Engineer: The target is tyrocidine synthase 3 from Streptomyces, possibly a single domain of it, and the binder is an antibody Fv.

Target: MEATRTTTATAVRDVIAPLWCEALNVPEVADGDDFFALGGHSLAALHVMAAVEQTYQVELGGMRDIWENPTLGAFVAVVAALVAA

Starting design: VH: EVQLVQSGAEVKKPGASVKVSCKASGYNIFFYRTHWVRQAPGQGLEWIGGIVLFFDDTKYRQKFQGRVTMTADTSTSTVYMELSSLRSEDTAVYYCARLPRYRKSSGSYLGKDVWGQGTLVTVSS VL: DVQVTQSPSSLSASVGDRVTITCRSSQSLRYRSGKNRLSWYLHKPGKAPQLLIYEASNRESGVPDRFSGSGSGTDFTLTISSLQPEDFATYYCMQYLQYPFTFGQGTKVEIK

Predicted structure:
Amino acid sequence: MEATRTTTATAVRDVIAPLWCEALNVPEVADGDDFFALGGHSLAALHVMAAVEQTYQVELGGMRDIWENPTLGAFVAVVAALVAA
Amino acid sequence: EVQLVQSGAEVKKPGASVKVSCKASGYNIFFYRTHWVRQAPGQGLEWIGGIVLFFDDTKYRQKFQGRVTMTADTSTSTVYMELSSLRSEDTAVYYCARLPRYRKSSGSYLGKDVWGQGTLVTVSS
Amino acid sequence: DVQVTQSPSSLSASVGDRVTITCRSSQSLRYRSGKNRLSWYLHKPGKAPQLLIYEASNRESGVPDRFSGSGSGTDFTLTISSLQPEDFATYYCMQYLQYPFTFGQGTKVEIK
Repeated sequence: MEATRTTTATAVRDVIAPLWCEALNVPEVADGDDFFALGGHSLAALHVMAAVEQTYQVELGGMRDIWENPTLGAFVAVVAALVAA
Repeated sequence: EVQLVQSGAEVKKPGASVKVSCKASGYNIFFYRTHWVRQAPGQGLEWIGGIVLFFDDTKYRQKFQGRVTMTADTSTSTVYMELSSLRSEDTAVYYCARLPRYRKSSGSYLGKDVWGQGTLVTVSS
Repeated sequence: DVQVTQSPSSLSASVGDRVTITCRSSQSLRYRSGKNRLSWYLHKPGKAPQLLIYEASNRESGVPDRFSGSGSGTDFTLTISSLQPEDFATYYCMQYLQYPFTFGQGTKVEIK
């Protein structure tokens, strides 16, 4: 259970982090980095969330998910929970 | 198996345009930037630009700005590079590539370079 | 734009020799984590470039351990500890910290 959850979160991070880097035009992001503090706009966030939904065939709760979970680590946790379900 | 397969060699006259295709298999070009790199005879490698679709973003090296256009068709998994107003110094082998900026901790195939086989474009009168 | 410059432009060597190629960047290739966004490539005529080293010092999978990279910030080195016949090629450094990505001018390693 925990090993599976840890593996899922690592795999999800390896998908999401590159998307954030391209959208934010930075070479890296850390788990504590806030998407909007790094210069992300709502439209860029929508593109990233749509890419995540398409990749994993999941439904996110719209902008609320990233507004309430704006750091990479928090957003990855939201997605990982949906993928693991 | 992740691979990039490019269109065949082209011979063009100065002032013409060339459109090189790059078909990807084993991954989704929508999520990953496809880069273009060239090498003219006797010269080094030169980055031209790159396109990623999920964010509708294209970056070009300034010297090619205005002469290069990159497009893609996700339904055929194919990226295109068109170079216009060709000159003899545009004679080169053109490569498409996936060049990850982010490396996964596990080193999975999605974090690795993938290169096309190259396309020779010859510009001569 | 970030410029990278290689030295030497060419060298002649024999099988078994230790070869050292340097790359200097016009600005630091670190961002925040200290990872150096510099790669080393091998390129032979008629073949696609082959990644040898990424993040200045990490060997790509399948690359022989005679290839090593070192350096930080602006100064980087590729070392081939014992040159083999298949290593005669042109070597490039490339920075991937920011767009446009830029290559060094290349170092041609020729048989003596």

Where does the antibody sit?

Analyst: Across a helical surface and an adjoining loop, which mix nonpolar and acidic side chains. All structures and binding effects here are computed estimates, untested by experiment. HC and LC mark the antibody's heavy and light chains, each numbered sequentially.

Engineer: What happens in the first trial, HC S105H?

Analyst: It is expected to be a far weaker binder than the start. HC Ser105, in CDR-H3, only grazes target Thr10 and Asp14. The histidine variant cannot be placed reliably, so contacts don't explain the drop.

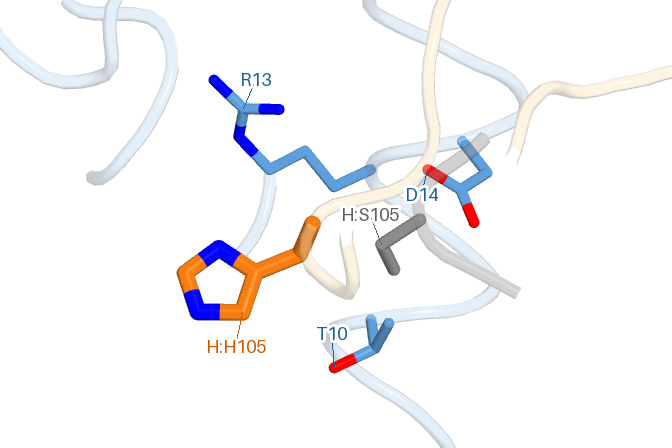
HC S105H is overlaid on the earlier pose, with the old side chain gray, the new one orange, and target Thr10, Arg13 and Asp14 blue. Only one of the repeated predictions is pictured each time, with dashes for its possible hydrogen bonds; the text goes by what most predictions agree on, which may be fewer bonds.

Engineer: And HC F55L, in CDR-H2?

Analyst: A stronger binder is expected, and it becomes the current lead. Both side chains rest against target Ala23 and His47, but leucine trades Ala44 for Glu22. It may fit this spot better, though LC Ser33 loses its hydrogen bonding to target Glu28.

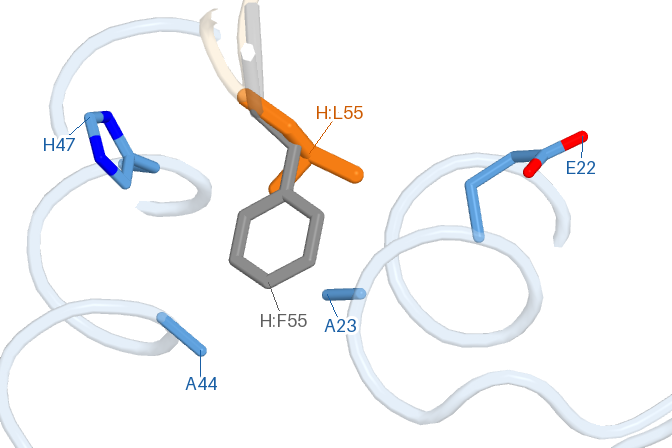
HC F55L is shown with target Glu22, Ala23, Ala44 and His47.

Engineer: What about HC K104S?

Analyst: Predicted binding is about the same, so the lysine stays. Either residue at this CDR-H3 position lies against target Asp14, suggesting that the positive charge adds little.

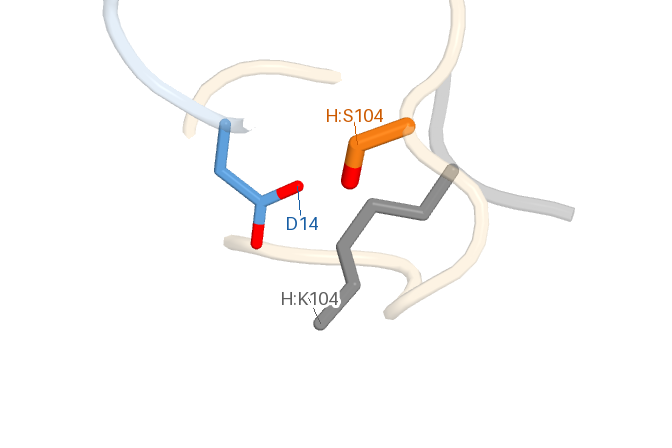
HC K104S appears beside target Asp14.

Engineer: And LC R32W together with LC L97F?

Analyst: That pair is expected to make a much weaker binder. In the current lead, LC Arg32 in CDR-L1 forms a salt bridge with target Asp33, and LC Leu97 in CDR-L3 brushes target Pro27. The variant has no dependable placement, and neither substitution can be blamed alone.

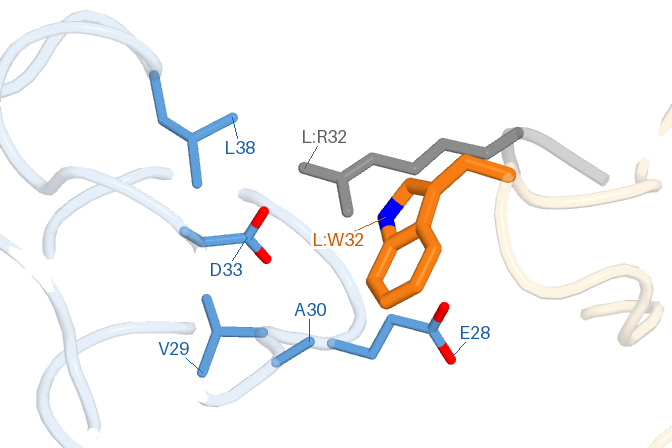
LC R32W is overlaid on the earlier pose near target Glu28, Val29 and Asp33.

Engineer: How does HC R101L fare?

Analyst: It is expected to be a weaker binder. This CDR-H3 arginine hydrogen-bonds to target Asn25 and leans on Pro27. Leucine, shorter and nonpolar, only skims the proline, so reach and polarity probably matter. Neighboring HC Tyr102 also shifts from target Arg13 and Ala17 to Glu22.

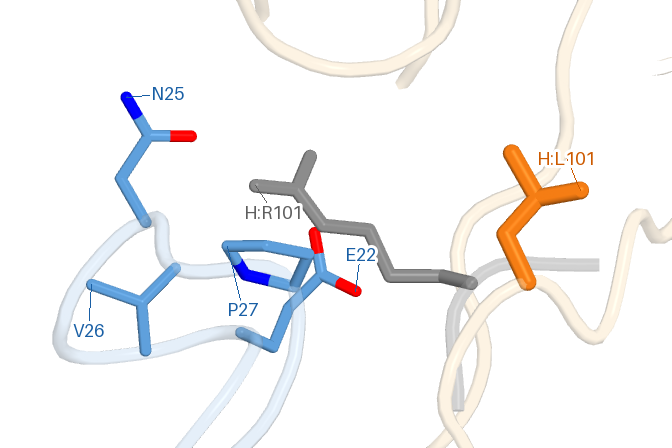
HC R101L is drawn with target Glu22, Asn25 and Pro27.

Engineer: What does LC R37Y do in CDR-L1?

Analyst: It is expected to give a stronger binder and is carried forward. Arginine contacts target Pro27 and forms a salt bridge with Glu28. Tyrosine lies against both and hydrogen-bonds to the glutamate, as LC Ser33 now does again. A ring with a polar tip seems to suit this loop better than a charge.

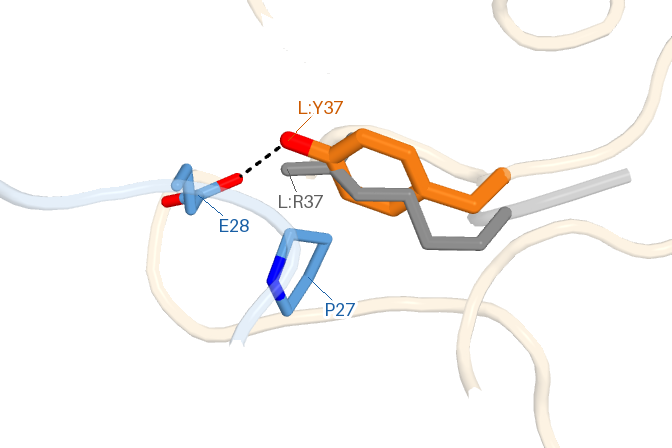
LC R37Y appears with target Pro27 and Glu28.

Engineer: And HC S105I?

Analyst: Expected binding hardly changes, and serine stays. In the current lead it hydrogen-bonds to target Asp14, whereas isoleucine makes no lasting contact. That bond looks dispensable, and bulk alone seems not to explain the histidine result.

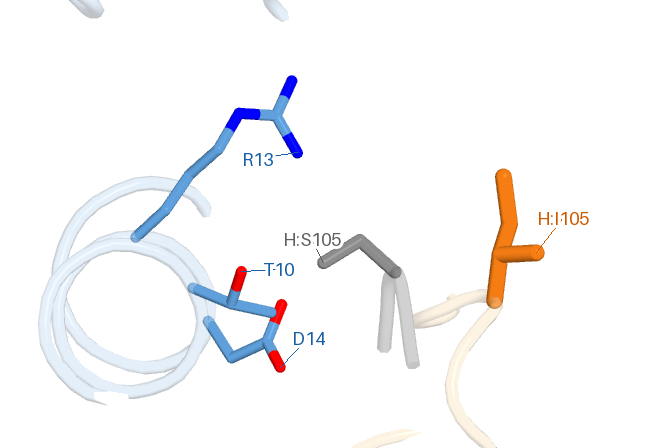
HC S105I is shown near target Thr10, Arg13 and Asp14.

Engineer: What follows from LC Y37L?

Analyst: The prediction is a weaker binder. Leucine keeps target Pro27 but loses tyrosine's packing and hydrogen bond with Glu28. Elsewhere, LC Tyr99 loses its bond to target Glu22, and packing along the target loop thins. A new salt bridge from LC Lys35 to target Glu28 apparently cannot compensate.

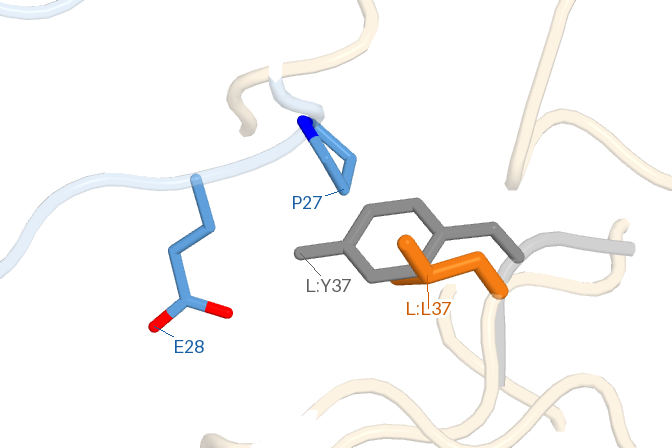
LC Y37L is drawn beside target Pro27 and Glu28.

Engineer: And HC Y102L, in CDR-H3?

Analyst: It is expected to be a comparable binder, so the current lead stands. Tyrosine's hydrogen bonds to target Arg13 and Asp14 disappear, while leucine keeps Ala17 and Pro18 and adds Cys21 and Glu28. The new packing may offset the lost bonds.

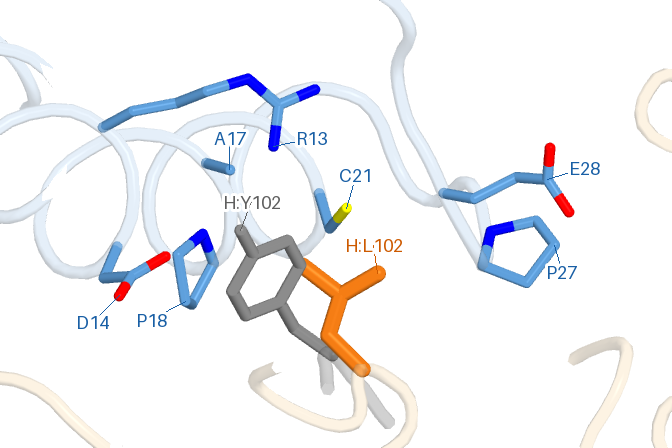
HC Y102L appears among target Arg13, Asp14, Ala17, Pro18, Cys21 and Glu28.

Engineer: What about LC R32S with LC Y37N?

Analyst: Together they are expected to yield a weaker binder. LC Ser32 gives up the salt bridge to target Asp33 and just brushes Glu28, while LC Asn37 holds only target Pro27. Losing tyrosine's grip on the glutamate echoes LC Y37L, but this trial doesn't separate the substitutions.

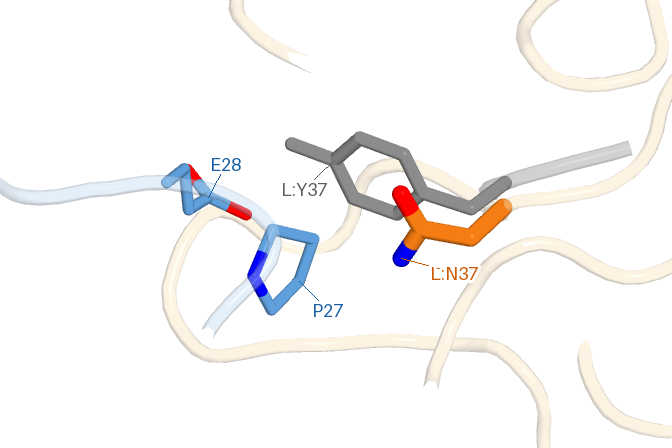
LC Y37N is shown with target Pro27 and Glu28.

Engineer: And HC F54T?

Analyst: A far weaker binder is expected. This CDR-H2 phenylalanine nestles among target Leu19, Glu22, His47, Val48 and Ala51, with a backbone hydrogen bond to His47. Threonine retains only Leu19 and Ala51, and HC Leu55 loses target His47 too. A small polar side chain probably leaves this patch underfilled.

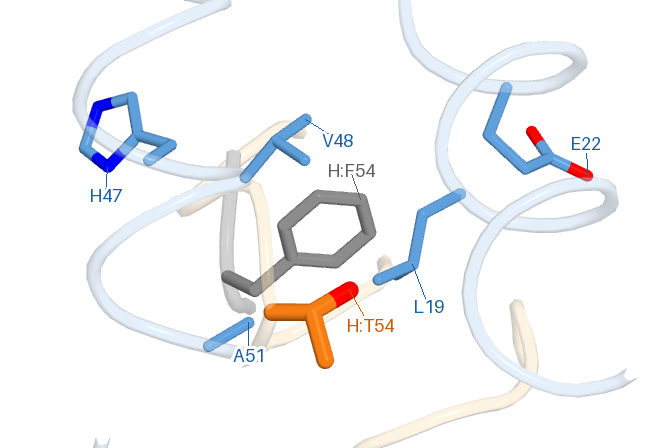
HC F54T is drawn among target Leu19, Glu22, His47, Val48 and Ala51.

Engineer: How about HC F31H, in CDR-H1?

Analyst: Predicted binding stays level, and the substitution isn't kept. Histidine preserves the packing against target Leu19 and Thr55 and adds a hydrogen bond to Thr55. Contact with target Ala51 passes to HC Phe30, plausibly an even exchange.

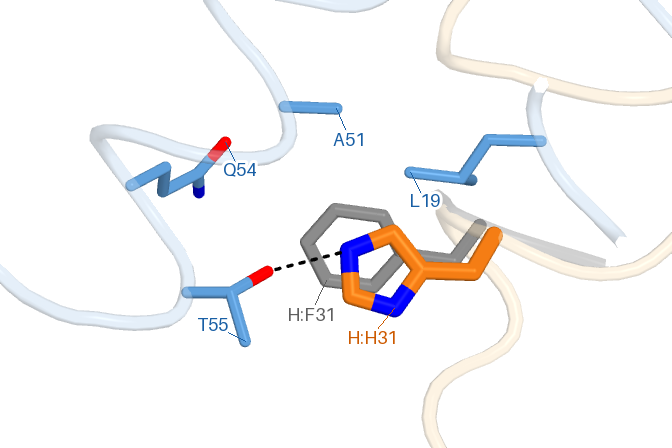
HC F31H appears with target Leu19, Ala51, Gln54 and Thr55.

Engineer: And HC R33H, in the same loop?

Analyst: That variant is expected to be a much weaker binder. Arginine lies against target Glu22 and forms a salt bridge with it. Histidine, shorter and mostly uncharged, offers only a hydrogen bond, which suggests the charge pair matters.

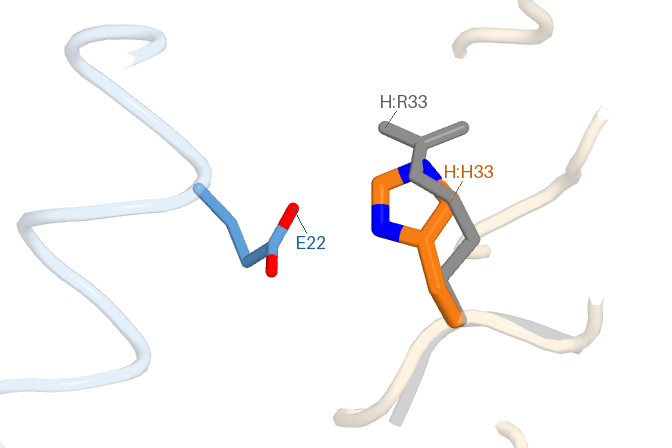
HC R33H is shown beside target Glu22.

Engineer: What about HC F31L with LC R32S?

Analyst: This is expected to be a stronger binder, and both substitutions enter the current lead. HC Leu31 keeps target Leu19 but releases Ala51 and Thr55, while HC Phe30 gains target Ala51 and HC Tyr32 gains target Pro18. LC Ser32 has no stable contact to replace the bridge to target Asp33. CDR-H1 may settle better, but neither change earns the credit alone.

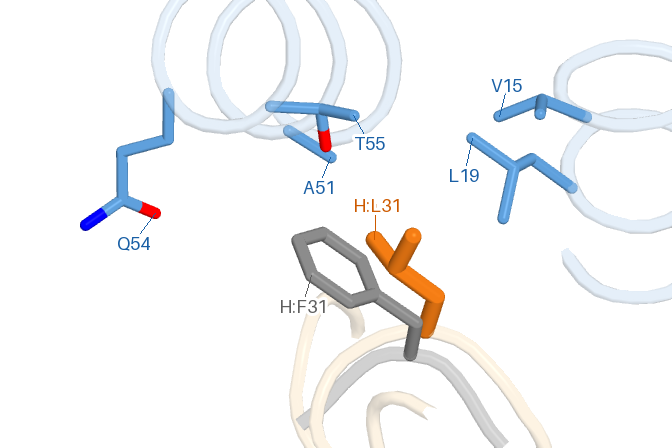
HC F31L is drawn with target Leu19, Ala51 and Thr55.

Engineer: And HC K104V?

Analyst: A similar binder is expected, so lysine remains. It now only grazes target Arg13 and Asp14, while valine rests against Asp14. As with serine, the position seems tolerant.

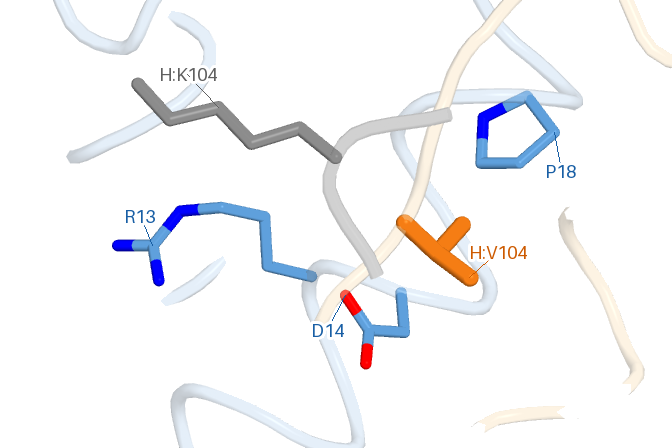
HC K104V appears near target Arg13, Asp14 and Pro18.

Engineer: What happens with HC F30W plus HC L31A?

Analyst: The pair is expected to be a weaker binder. Tryptophan keeps phenylalanine's contacts with target Ala51 and Gln54 and adds Ala50, but alanine scarcely reaches Leu19. LC Leu97 also loses target Pro27. Lost nonpolar packing may outweigh the gain, though either substitution could be responsible.

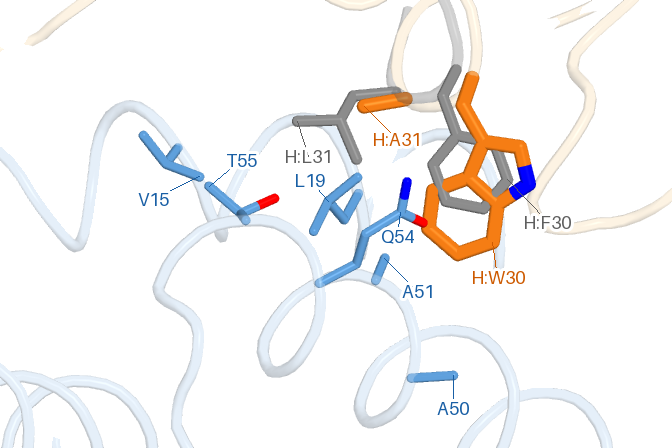
HC F30W and HC L31A are shown with target Leu19, Ala50, Ala51 and Gln54.

Engineer: Which design ranks highest overall?

Analyst: The one carrying HC F31L, HC F55L, LC R32S and LC R37Y. It is expected to be a far stronger binder than the start, and its interface is modeled with confidence.

Final design: VH: EVQLVQSGAEVKKPGASVKVSCKASGYNIFLYRTHWVRQAPGQGLEWIGGIVLFLDDTKYRQKFQGRVTMTADTSTSTVYMELSSLRSEDTAVYYCARLPRYRKSSGSYLGKDVWGQGTLVTVSS VL: DVQVTQSPSSLSASVGDRVTITCRSSQSLRYSSGKNYLSWYLHKPGKAPQLLIYEASNRESGVPDRFSGSGSGTDFTLTISSLQPEDFATYYCMQYLQYPFTFGQGTKVEIK

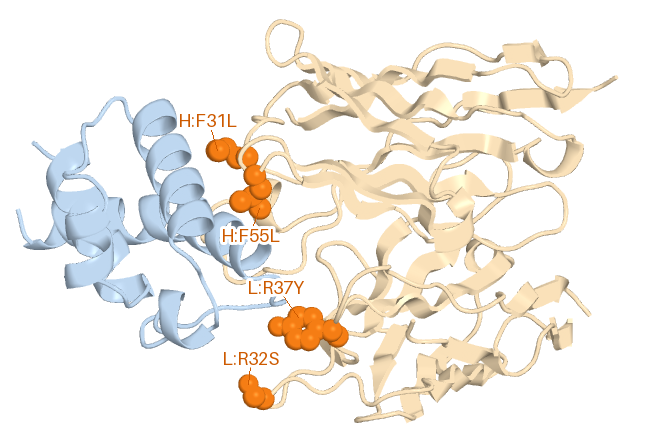
The final complex shows the target in pale blue and the binder in pale orange, with side chains that differ from the start as orange spheres.

Engineer: So what does this target want from a binder?

Analyst: On the helices, the predictions favor a large nonpolar ring at HC 54, between target Leu19 and His47, and arginine at HC 33 to pair with target Glu22. Leucine suits HC 55, and HC 31 seems to need enough length to reach target Leu19. On the loop, they favor side chains that both pack and hydrogen-bond: tyrosine at LC 37 for target Pro27 and Glu28, and arginine at HC 101 for target Asn25 and Pro27.

HC 102 and HC 104 look more forgiving, and the salt bridge to target Asp33 appears optional. The predictions argue against shortening HC 33, HC 54, HC 101 or LC 37, against histidine at HC 105, and against pairing bulky aromatics at LC 32 and LC 97.